# Designing a minibinder against HypA

Our target is the bacterial hydrogenase maturation factor HypA.

Target sequence: MHELPLTKSILEMAIKYAQRTDSRKVVTIVLRLGALRDIKKEWIQHYFNYISKGTIAEDAEILIIPDPIVCRCNDCGKDFEIDRDGYACEEILCPNCSTRNYTLISGTKFQIEGIEVI

Starting minibinder: MRRRRRRRRRDFGLMIFFNEDGNELELRFRFNRRRPRISLEELSDDLRARVRNGDGSLDIVFKVKNPEDFDKAIDLFLKLRREAEEEEEE

This is the structural model for those sequences.
Amino acid sequence: MHELPLTKSILEMAIKYAQRTDSRKVVTIVLRLGALRDIKKEWIQHYFNYISKGTIAEDAEILIIPDPIVCRCNDCGKDFEIDRDGYACEEILCPNCSTRNYTLISGTKFQIEGIEVI
Amino acid sequence: MRRRRRRRRRDFGLMIFFNEDGNELELRFRFNRRRPRISLEELSDDLRARVRNGDGSLDIVFKVKNPEDFDKAIDLFLKLRREAEEEEEE
């Protein structure tokens, strides 16, 4: 549900920059997708194909780059990455100072990272 | 960033990447099997880097934060694309 408006915004941005470069077609859109989001690439691609009909971005290929789960320790300031499966199954401590005092800083993105045009 | 393997046939390509805040663009001019005609010394050092890909292609990378640098990079892209299209006509 929330990804529908985001996908539309991605399409609009791809068209905008293809037009600014005097390009004929958007062939690829690179999407940064948070590891914490529960949405499949196939659904994103299907939905994009539907909304892109008739545009210069019609049927552009969506390539996914994962946005990893990263936390920042509030006590020592160091960043550390955790595995999605480990996040759900274990108590996670800062690897440097063993505190539970940390903040999630990445893992939820859903944004265009780039396009390839011709 | 690498999204494609060795299926490309064009001598030149353009990719546009956006940073998280949307205040910087990275432009990559890709040269697949031919060297660029423009001397790299003619490009601003502050706006470029060279990236050699595993398939033998070469990217020239520009990072742009303001409209003047963007316009310069796009003008260069259009010139290079036009030159590549003229070569294909032969």
């Amino acid at each position: 549900m929330h990804e529908l408006p985001l996908t539309k915004s991605i399409l609009e941005m791809a068209i905008k920059y293809a037009q600014r470069t005097d390009s004929r077609k958007v062939v690829t859109i690179v999407l940064r997708l948070g590891a914490l989001r529960d949405i499949k690439k196939e659904w994103i691609q299907h939905y994009f194909n539907y909304i892109s009909k008739g545009t210069i971005a019609e049927d552009a290929e969506i390539l996914i780059i994962p946005d990893p789960i990263v936390c920042r320790c509030n006590d020592c300031g160091k960043d550390f990455e955790i595995d999605r499966d480990g996040y759900a199954c274990e108590e996670i401590l800062c690897p440097n100072c063993s505190t539970r005092n940390y903040t999630l800083i990445s893992g939820t993105k859903f944004q265009i990272e780039g396009i390839e045009v011709i | 960033m690498r999204r494609r393997r060795r299926r490309r046939r064009r001598d030149f390509g353009l990719m546009i990447f956006f940073n998280e805040d949307g205040n910087e663009l990275e432009l990559r001019f890709r040269f697949n099997r031919r060297r660029p005609r423009i001397s790299l010394e003619e490009l601003s050092d502050d706006l470029r880097a060279r990236v050699r890909n595993g398939d033998g292609s070469l990217d020239i990378v520009f990072k742009v934060k303001n409209p003047e640098d963007f316009d310069k990079a796009i003008d260069l892209f259009l010139k290079l694309r036009r030159e590549a299209e003229e070569e294909e006509e032969e």

Every structure and binding outcome here is a computer prediction, and none comes from an experiment.

## 1. L14K and F18L

We begin on the binder's first strand. L14 rests against target T21 and V117, while F18 nestles among target M13, Y17 and I112 through G114. Both also make backbone hydrogen bonds to a target strand.

The mutant shows reduced predicted binding, so we keep the starting sequence as our working design. The model cannot place it reliably. Burying a charge or shrinking an aromatic ring could each be responsible.

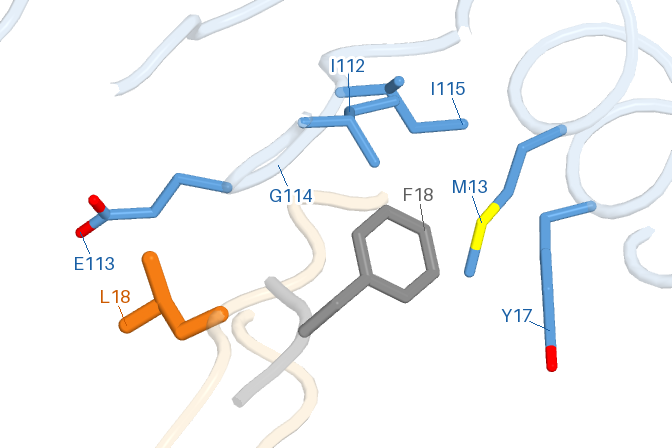
F18L, overlaid on the earlier pose near target M13, Y17 and I112, with the old side chain gray, the new one orange and target residues blue. Each close-up shows one of several predicted models, with close polar atoms joined by dashes; the text goes by what most predictions agree on, which may be fewer bonds.

## 2. R3G and F17Y

Binder R3 is in a loop with no lasting target contact, and its F17 lies across target E113 and G114.

We'd expect this mutant to bind on par with the working design, which stays. The tyrosine still meets E113, and its added hydroxyl seems to offer little.

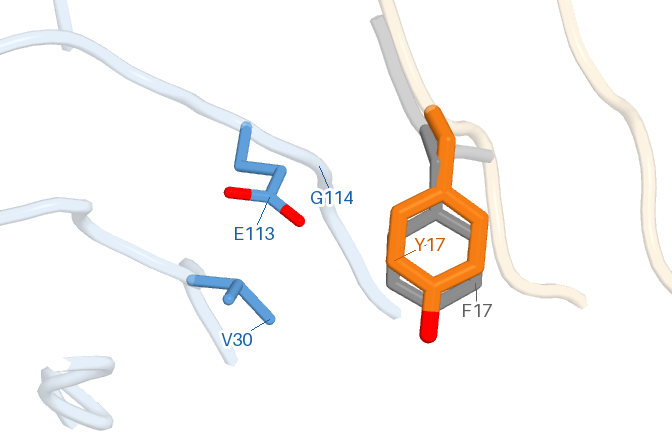
F17Y beside target E113 and G114.

## 3. R10H and R81H

Both binder arginines sit near a like charge, target R24. R81, on the helix, also hydrogen-bonds to the backbone of target D22.

Binding is expected to decrease, and we drop the pair. You might think easing repulsion would help, but no dependable pose emerges. Perhaps histidine is too short to replace R81's bond, though we cannot separate the mutations.

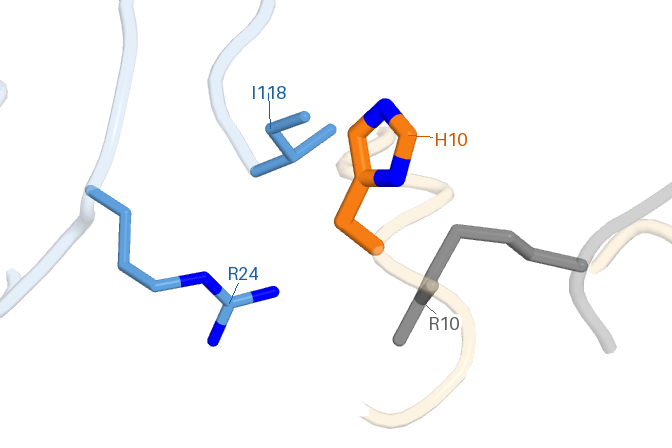
R10H, overlaid on the earlier pose near target R24 and I118.

## 4. R6F and F77Y

Binder R6, in the opening loop, has no regular partner on the target. F77, on the helix, just grazes target T21.

The prediction is an improvement, and this becomes the working design. Curiously, neither new residue holds a target contact. Elsewhere, binder L78 now meets target D22, and binder R81 trades its proximity to target R24 for a salt bridge with D22. The benefit may therefore be indirect.

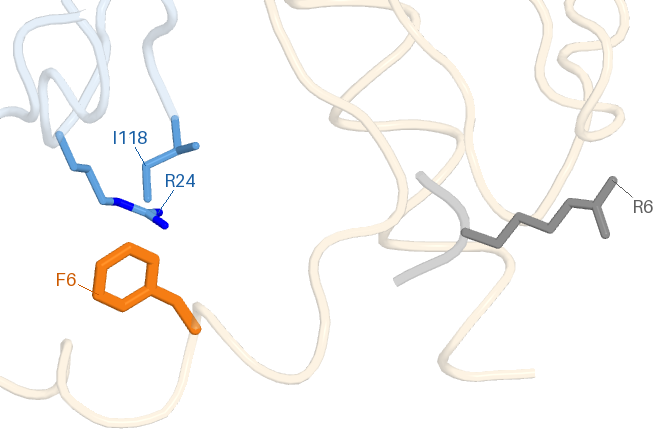
R6F near target R24 and I118, with the old binder overlaid on the new pose.

## 5. I16M and R81M

Binder I16 sits mid-strand against target Y17 and I115, bonding to the backbone of I115. Binder R81 has that salt bridge to target D22.

This mutant shows sharply reduced predicted binding and no trustworthy pose, so we leave it. Methionine lacks both arginine's charge and isoleucine's strand-favoring branch, and either loss might matter.

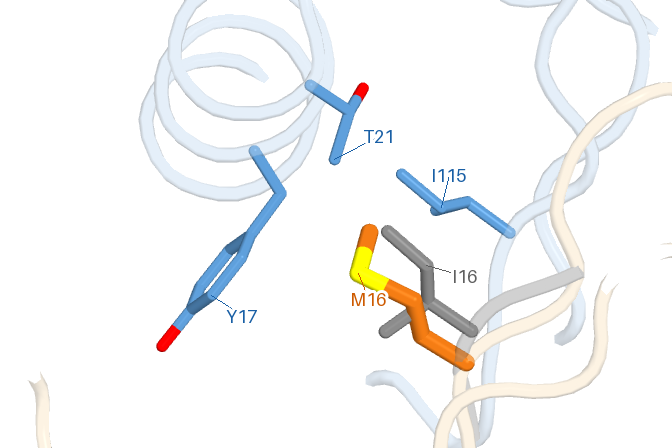
I16M, overlaid on the earlier pose near target Y17, T21 and I115.

## 6. F17Y and E20Q

Binder F17 now only brushes target E113 and G114. In the following loop, binder E20 forms a salt bridge with target K109.

We'd expect binding to match the working design's, so we change nothing. The tyrosine stays peripheral, and glutamine hydrogen-bonds to K109. Apparently a neutral polar partner can serve this lysine.

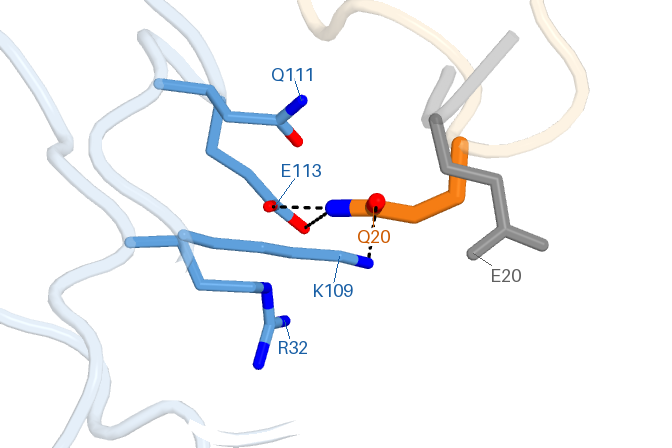
E20Q near target K109, Q111 and E113.

## 7. F6L and I74A

Binder F6 makes no persistent target contact, while I74, on the helix, leans on target T21.

Binding is expected to stay level, and the working design stands. Alanine still reaches T21, and binder F70 now touches it too, perhaps making up for the lost bulk.

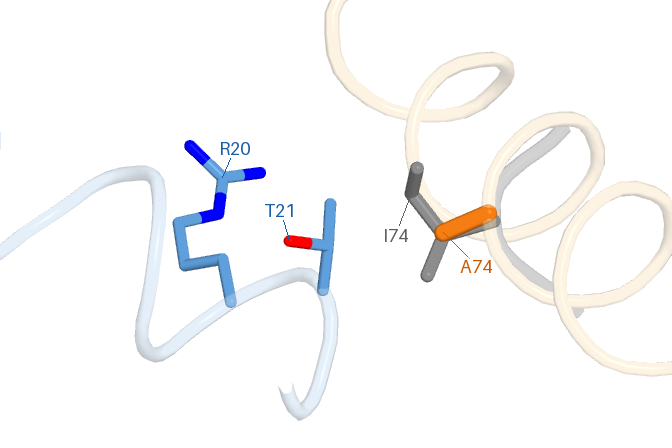
I74A beside target R20 and T21.

## 8. G13D

Binder G13, early in the first strand, makes only glancing contact with target V117.

The model calls this a large step backward and finds no convincing pose, so glycine stays. Aspartate is a poor strand former, and it would bring a negative charge near target E116. Either could upset the pairing of the strands.

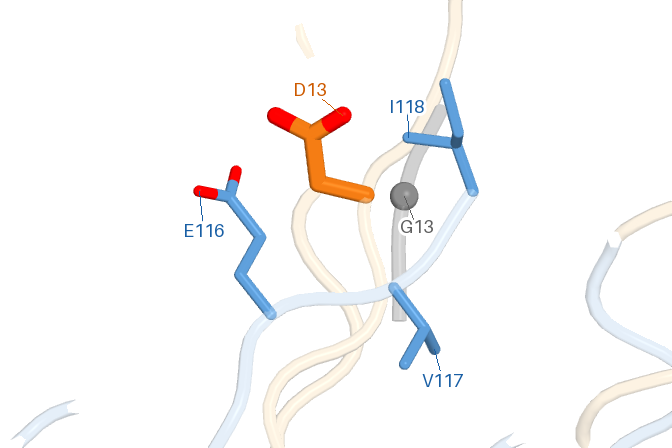
G13D near target E116, V117 and I118.

## 9. L14P and F70Y

Binder L14 makes a backbone hydrogen bond with target V117. Binder F70, on the helix, lies against target Y17 and R20.

The mutant shows greatly reduced predicted binding, with no reliable placement, and we discard it. Proline is the likelier cause, since it has no backbone NH to donate and disrupts strands. We cannot judge F70Y separately.

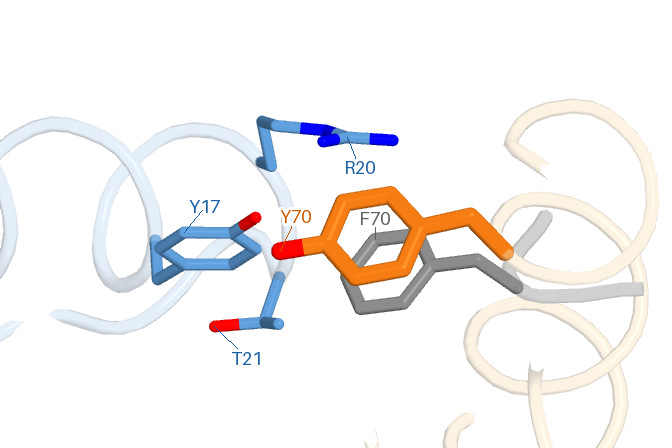
F70Y, overlaid on the earlier pose near target Y17, R20 and T21.

## 10. I16T and F18M

Together, binder I16 and F18 cover the largely hydrophobic patch around target M13, Y17, I112 and I115.

We'd expect much weaker binding here, so both originals stay. The pose is again uncertain. Threonine keeps the branch but is smaller and polar, and methionine gives up the ring, so the patch is probably less well filled.

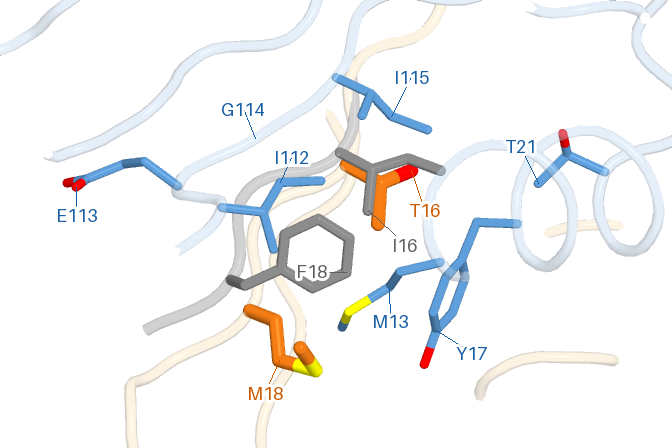
I16T and F18M, overlaid on the earlier pose near target M13, Y17, I112 and I115.

## 11. R10Y and L78K

At this stage, binder R10 rests on target I118, and binder L78 sits against target D22.

Binding is expected to increase, and we adopt both mutations. Y10 spans target V27 and I118, while K78 takes over the D22 salt bridge from binder R81. A ring on hydrophobic residues and a lysine beside an acid are both plausible contributors.

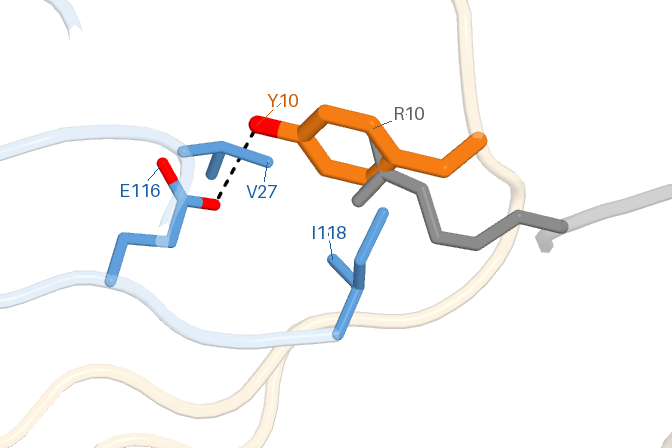
R10Y near target V27 and I118, with the old binder overlaid on the new pose.

## 12. F12Y and L14A

On the binder's first strand, F12 skims target I118, and L14 sits between target T21 and V117.

We get neither a predicted gain nor a loss, and keep the working design. Y12 remains marginal, and A14 loses the side-chain contacts but preserves the backbone bond. The pose shifts: binder K78 loses its salt bridge, while binder R81 bonds to the backbone of target T21 and D22. That adjustment may compensate for the smaller residue.

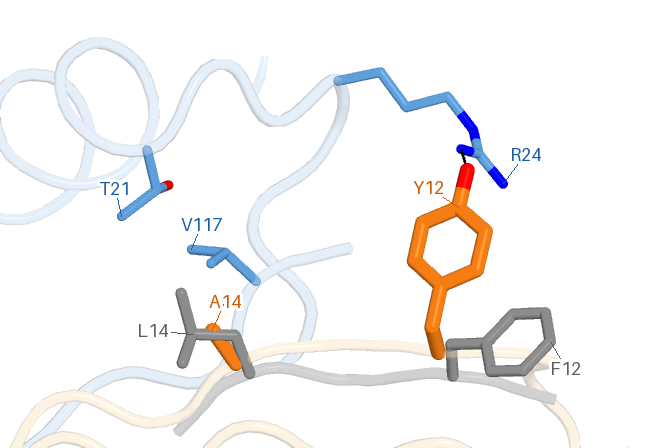
L14A and F12Y near target T21, R24 and V117.

## 13. L14H and M15R

Next to L14 and its contacts with target T21 and V117, binder M15 lies along target E116.

This mutant shows far poorer predicted binding and is set aside. Arginine beside glutamate looks attractive, but the model settles on no clear pose. A polar ring may fit badly at position 14, although M15R could also contribute.

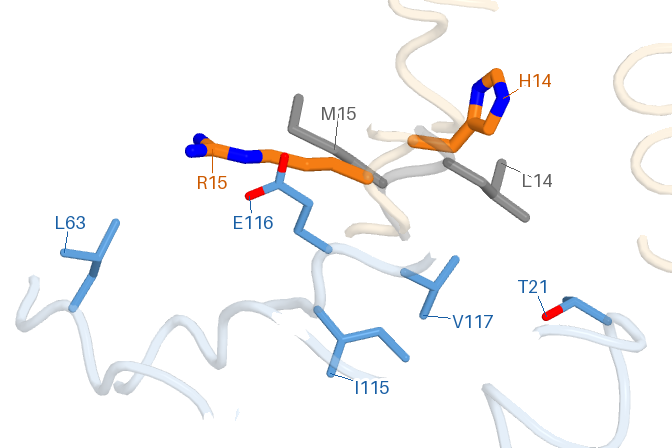
L14H and M15R near target T21, E116 and V117.

## 14. Y10F

Binder Y10 covers target V27 and I118, and this mutation removes only its hydroxyl.

We'd expect binding comparable to the working design's, and tyrosine stays. Phenylalanine makes the same contacts, suggesting that the ring does the work here.

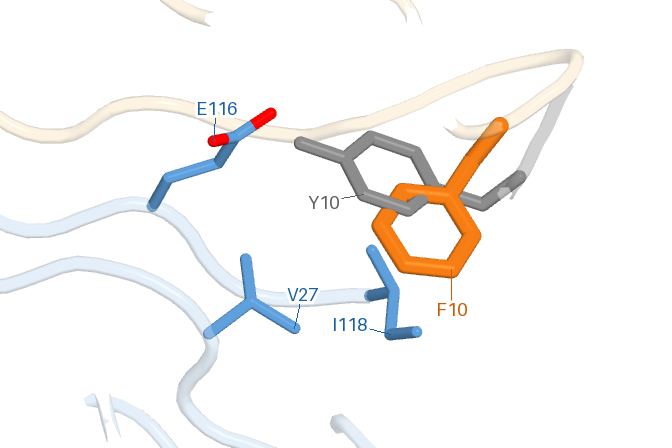
Y10F against target V27 and I118.

## 15. F18E and P67V

Binder F18 occupies the patch by target M13, Y17 and I112. Binder P67, on the helix, lightly touches target R20.

Binding is expected to fall steeply, so we pass over this pair. E18 keeps the backbone bond to target E113 and hydrogen-bonds to target Y17, but the hydrophobic contacts vanish, as does binder E20's salt bridge. V67 stays marginal. The likely lesson is that a hydrogen bond cannot replace this buried ring.

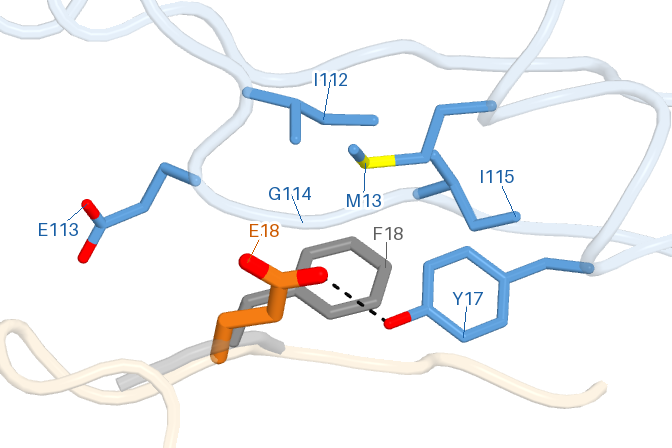
F18E among target M13, Y17, I112 and E113.

## 16. L14F

Here the binder's L14, between target T21 and V117, changes on its own.

The prediction is a major step backward, and we retain leucine. Phenylalanine keeps the same partners and the backbone bond, so the contacts don't explain the drop. Since alanine was tolerated and histidine fared poorly, both in pairs, we might infer that there is little room for a ring.

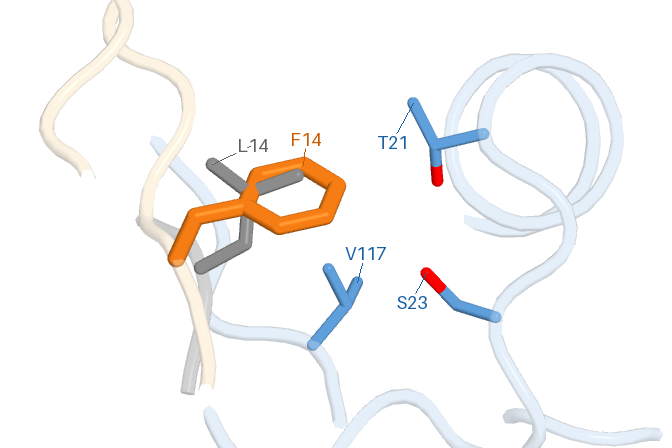
L14F near target T21, S23 and V117.

## 17. E24P

Binder E24 sits in the loop after the first strand, without a stable target contact.

The mutant shows improved predicted binding and becomes the working design. P24 now rests against target Y17. Binder F18 also reaches target I115, and binder E20 gains a hydrogen bond involving the backbone with target Q111. Proline probably adds a nonpolar surface while steadying the loop.

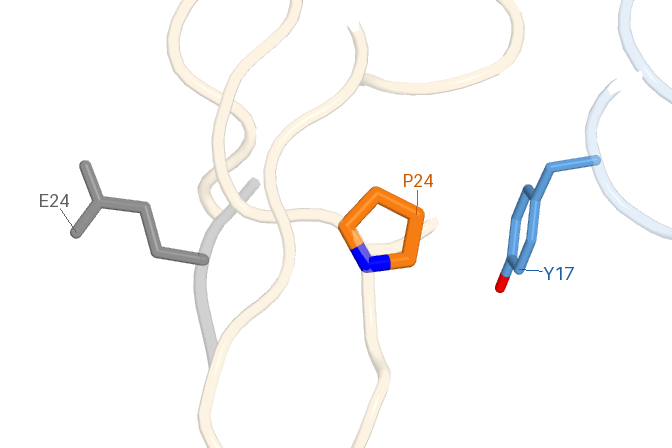
E24P beside target Y17, with the old binder overlaid on the new pose.

## What HypA wants from a binder

Our best design carries R6F, R10Y, E24P, F77Y and L78K. It is predicted to bind far better than the starting design, with a confidently modelled interface.

Final sequence: MRRRRFRRRYDFGLMIFFNEDGNPLELRFRFNRRRPRISLEELSDDLRARVRNGDGSLDIVFKVKNPEDFDKAIDLYKKLRREAEEEEEE

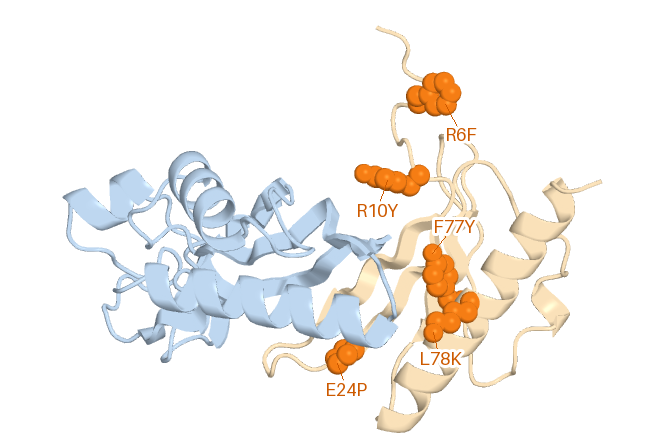
The final complex, with the target pale blue, the binder pale orange and side chains that differ from the start as orange spheres.

So what do the predictions favor? First comes a binder strand that pairs with the target's, with backbone bonds from positions 14, 16 and 18 to target V117, I115 and E113. These positions favor nonpolar side chains: leucine or perhaps something smaller at 14, isoleucine at 16 and phenylalanine at 18. The evidence for those last two comes from paired mutations.

Around that strand, the predictions favor a tyrosine or phenylalanine at binder position 10 over target V27 and I118, and proline at 24 against target Y17. Binder F70 and I74 cover the target's helix, though alanine is tolerated at 74. At the edges, target D22 appears to suit a positive partner such as binder K78, and target K109 accepts glutamate or glutamine at binder position 20.

The predictions argue against aspartate at binder position 13, against rings, proline or charge at 14, and against giving up the hydrophobic bulk at 16 and 18.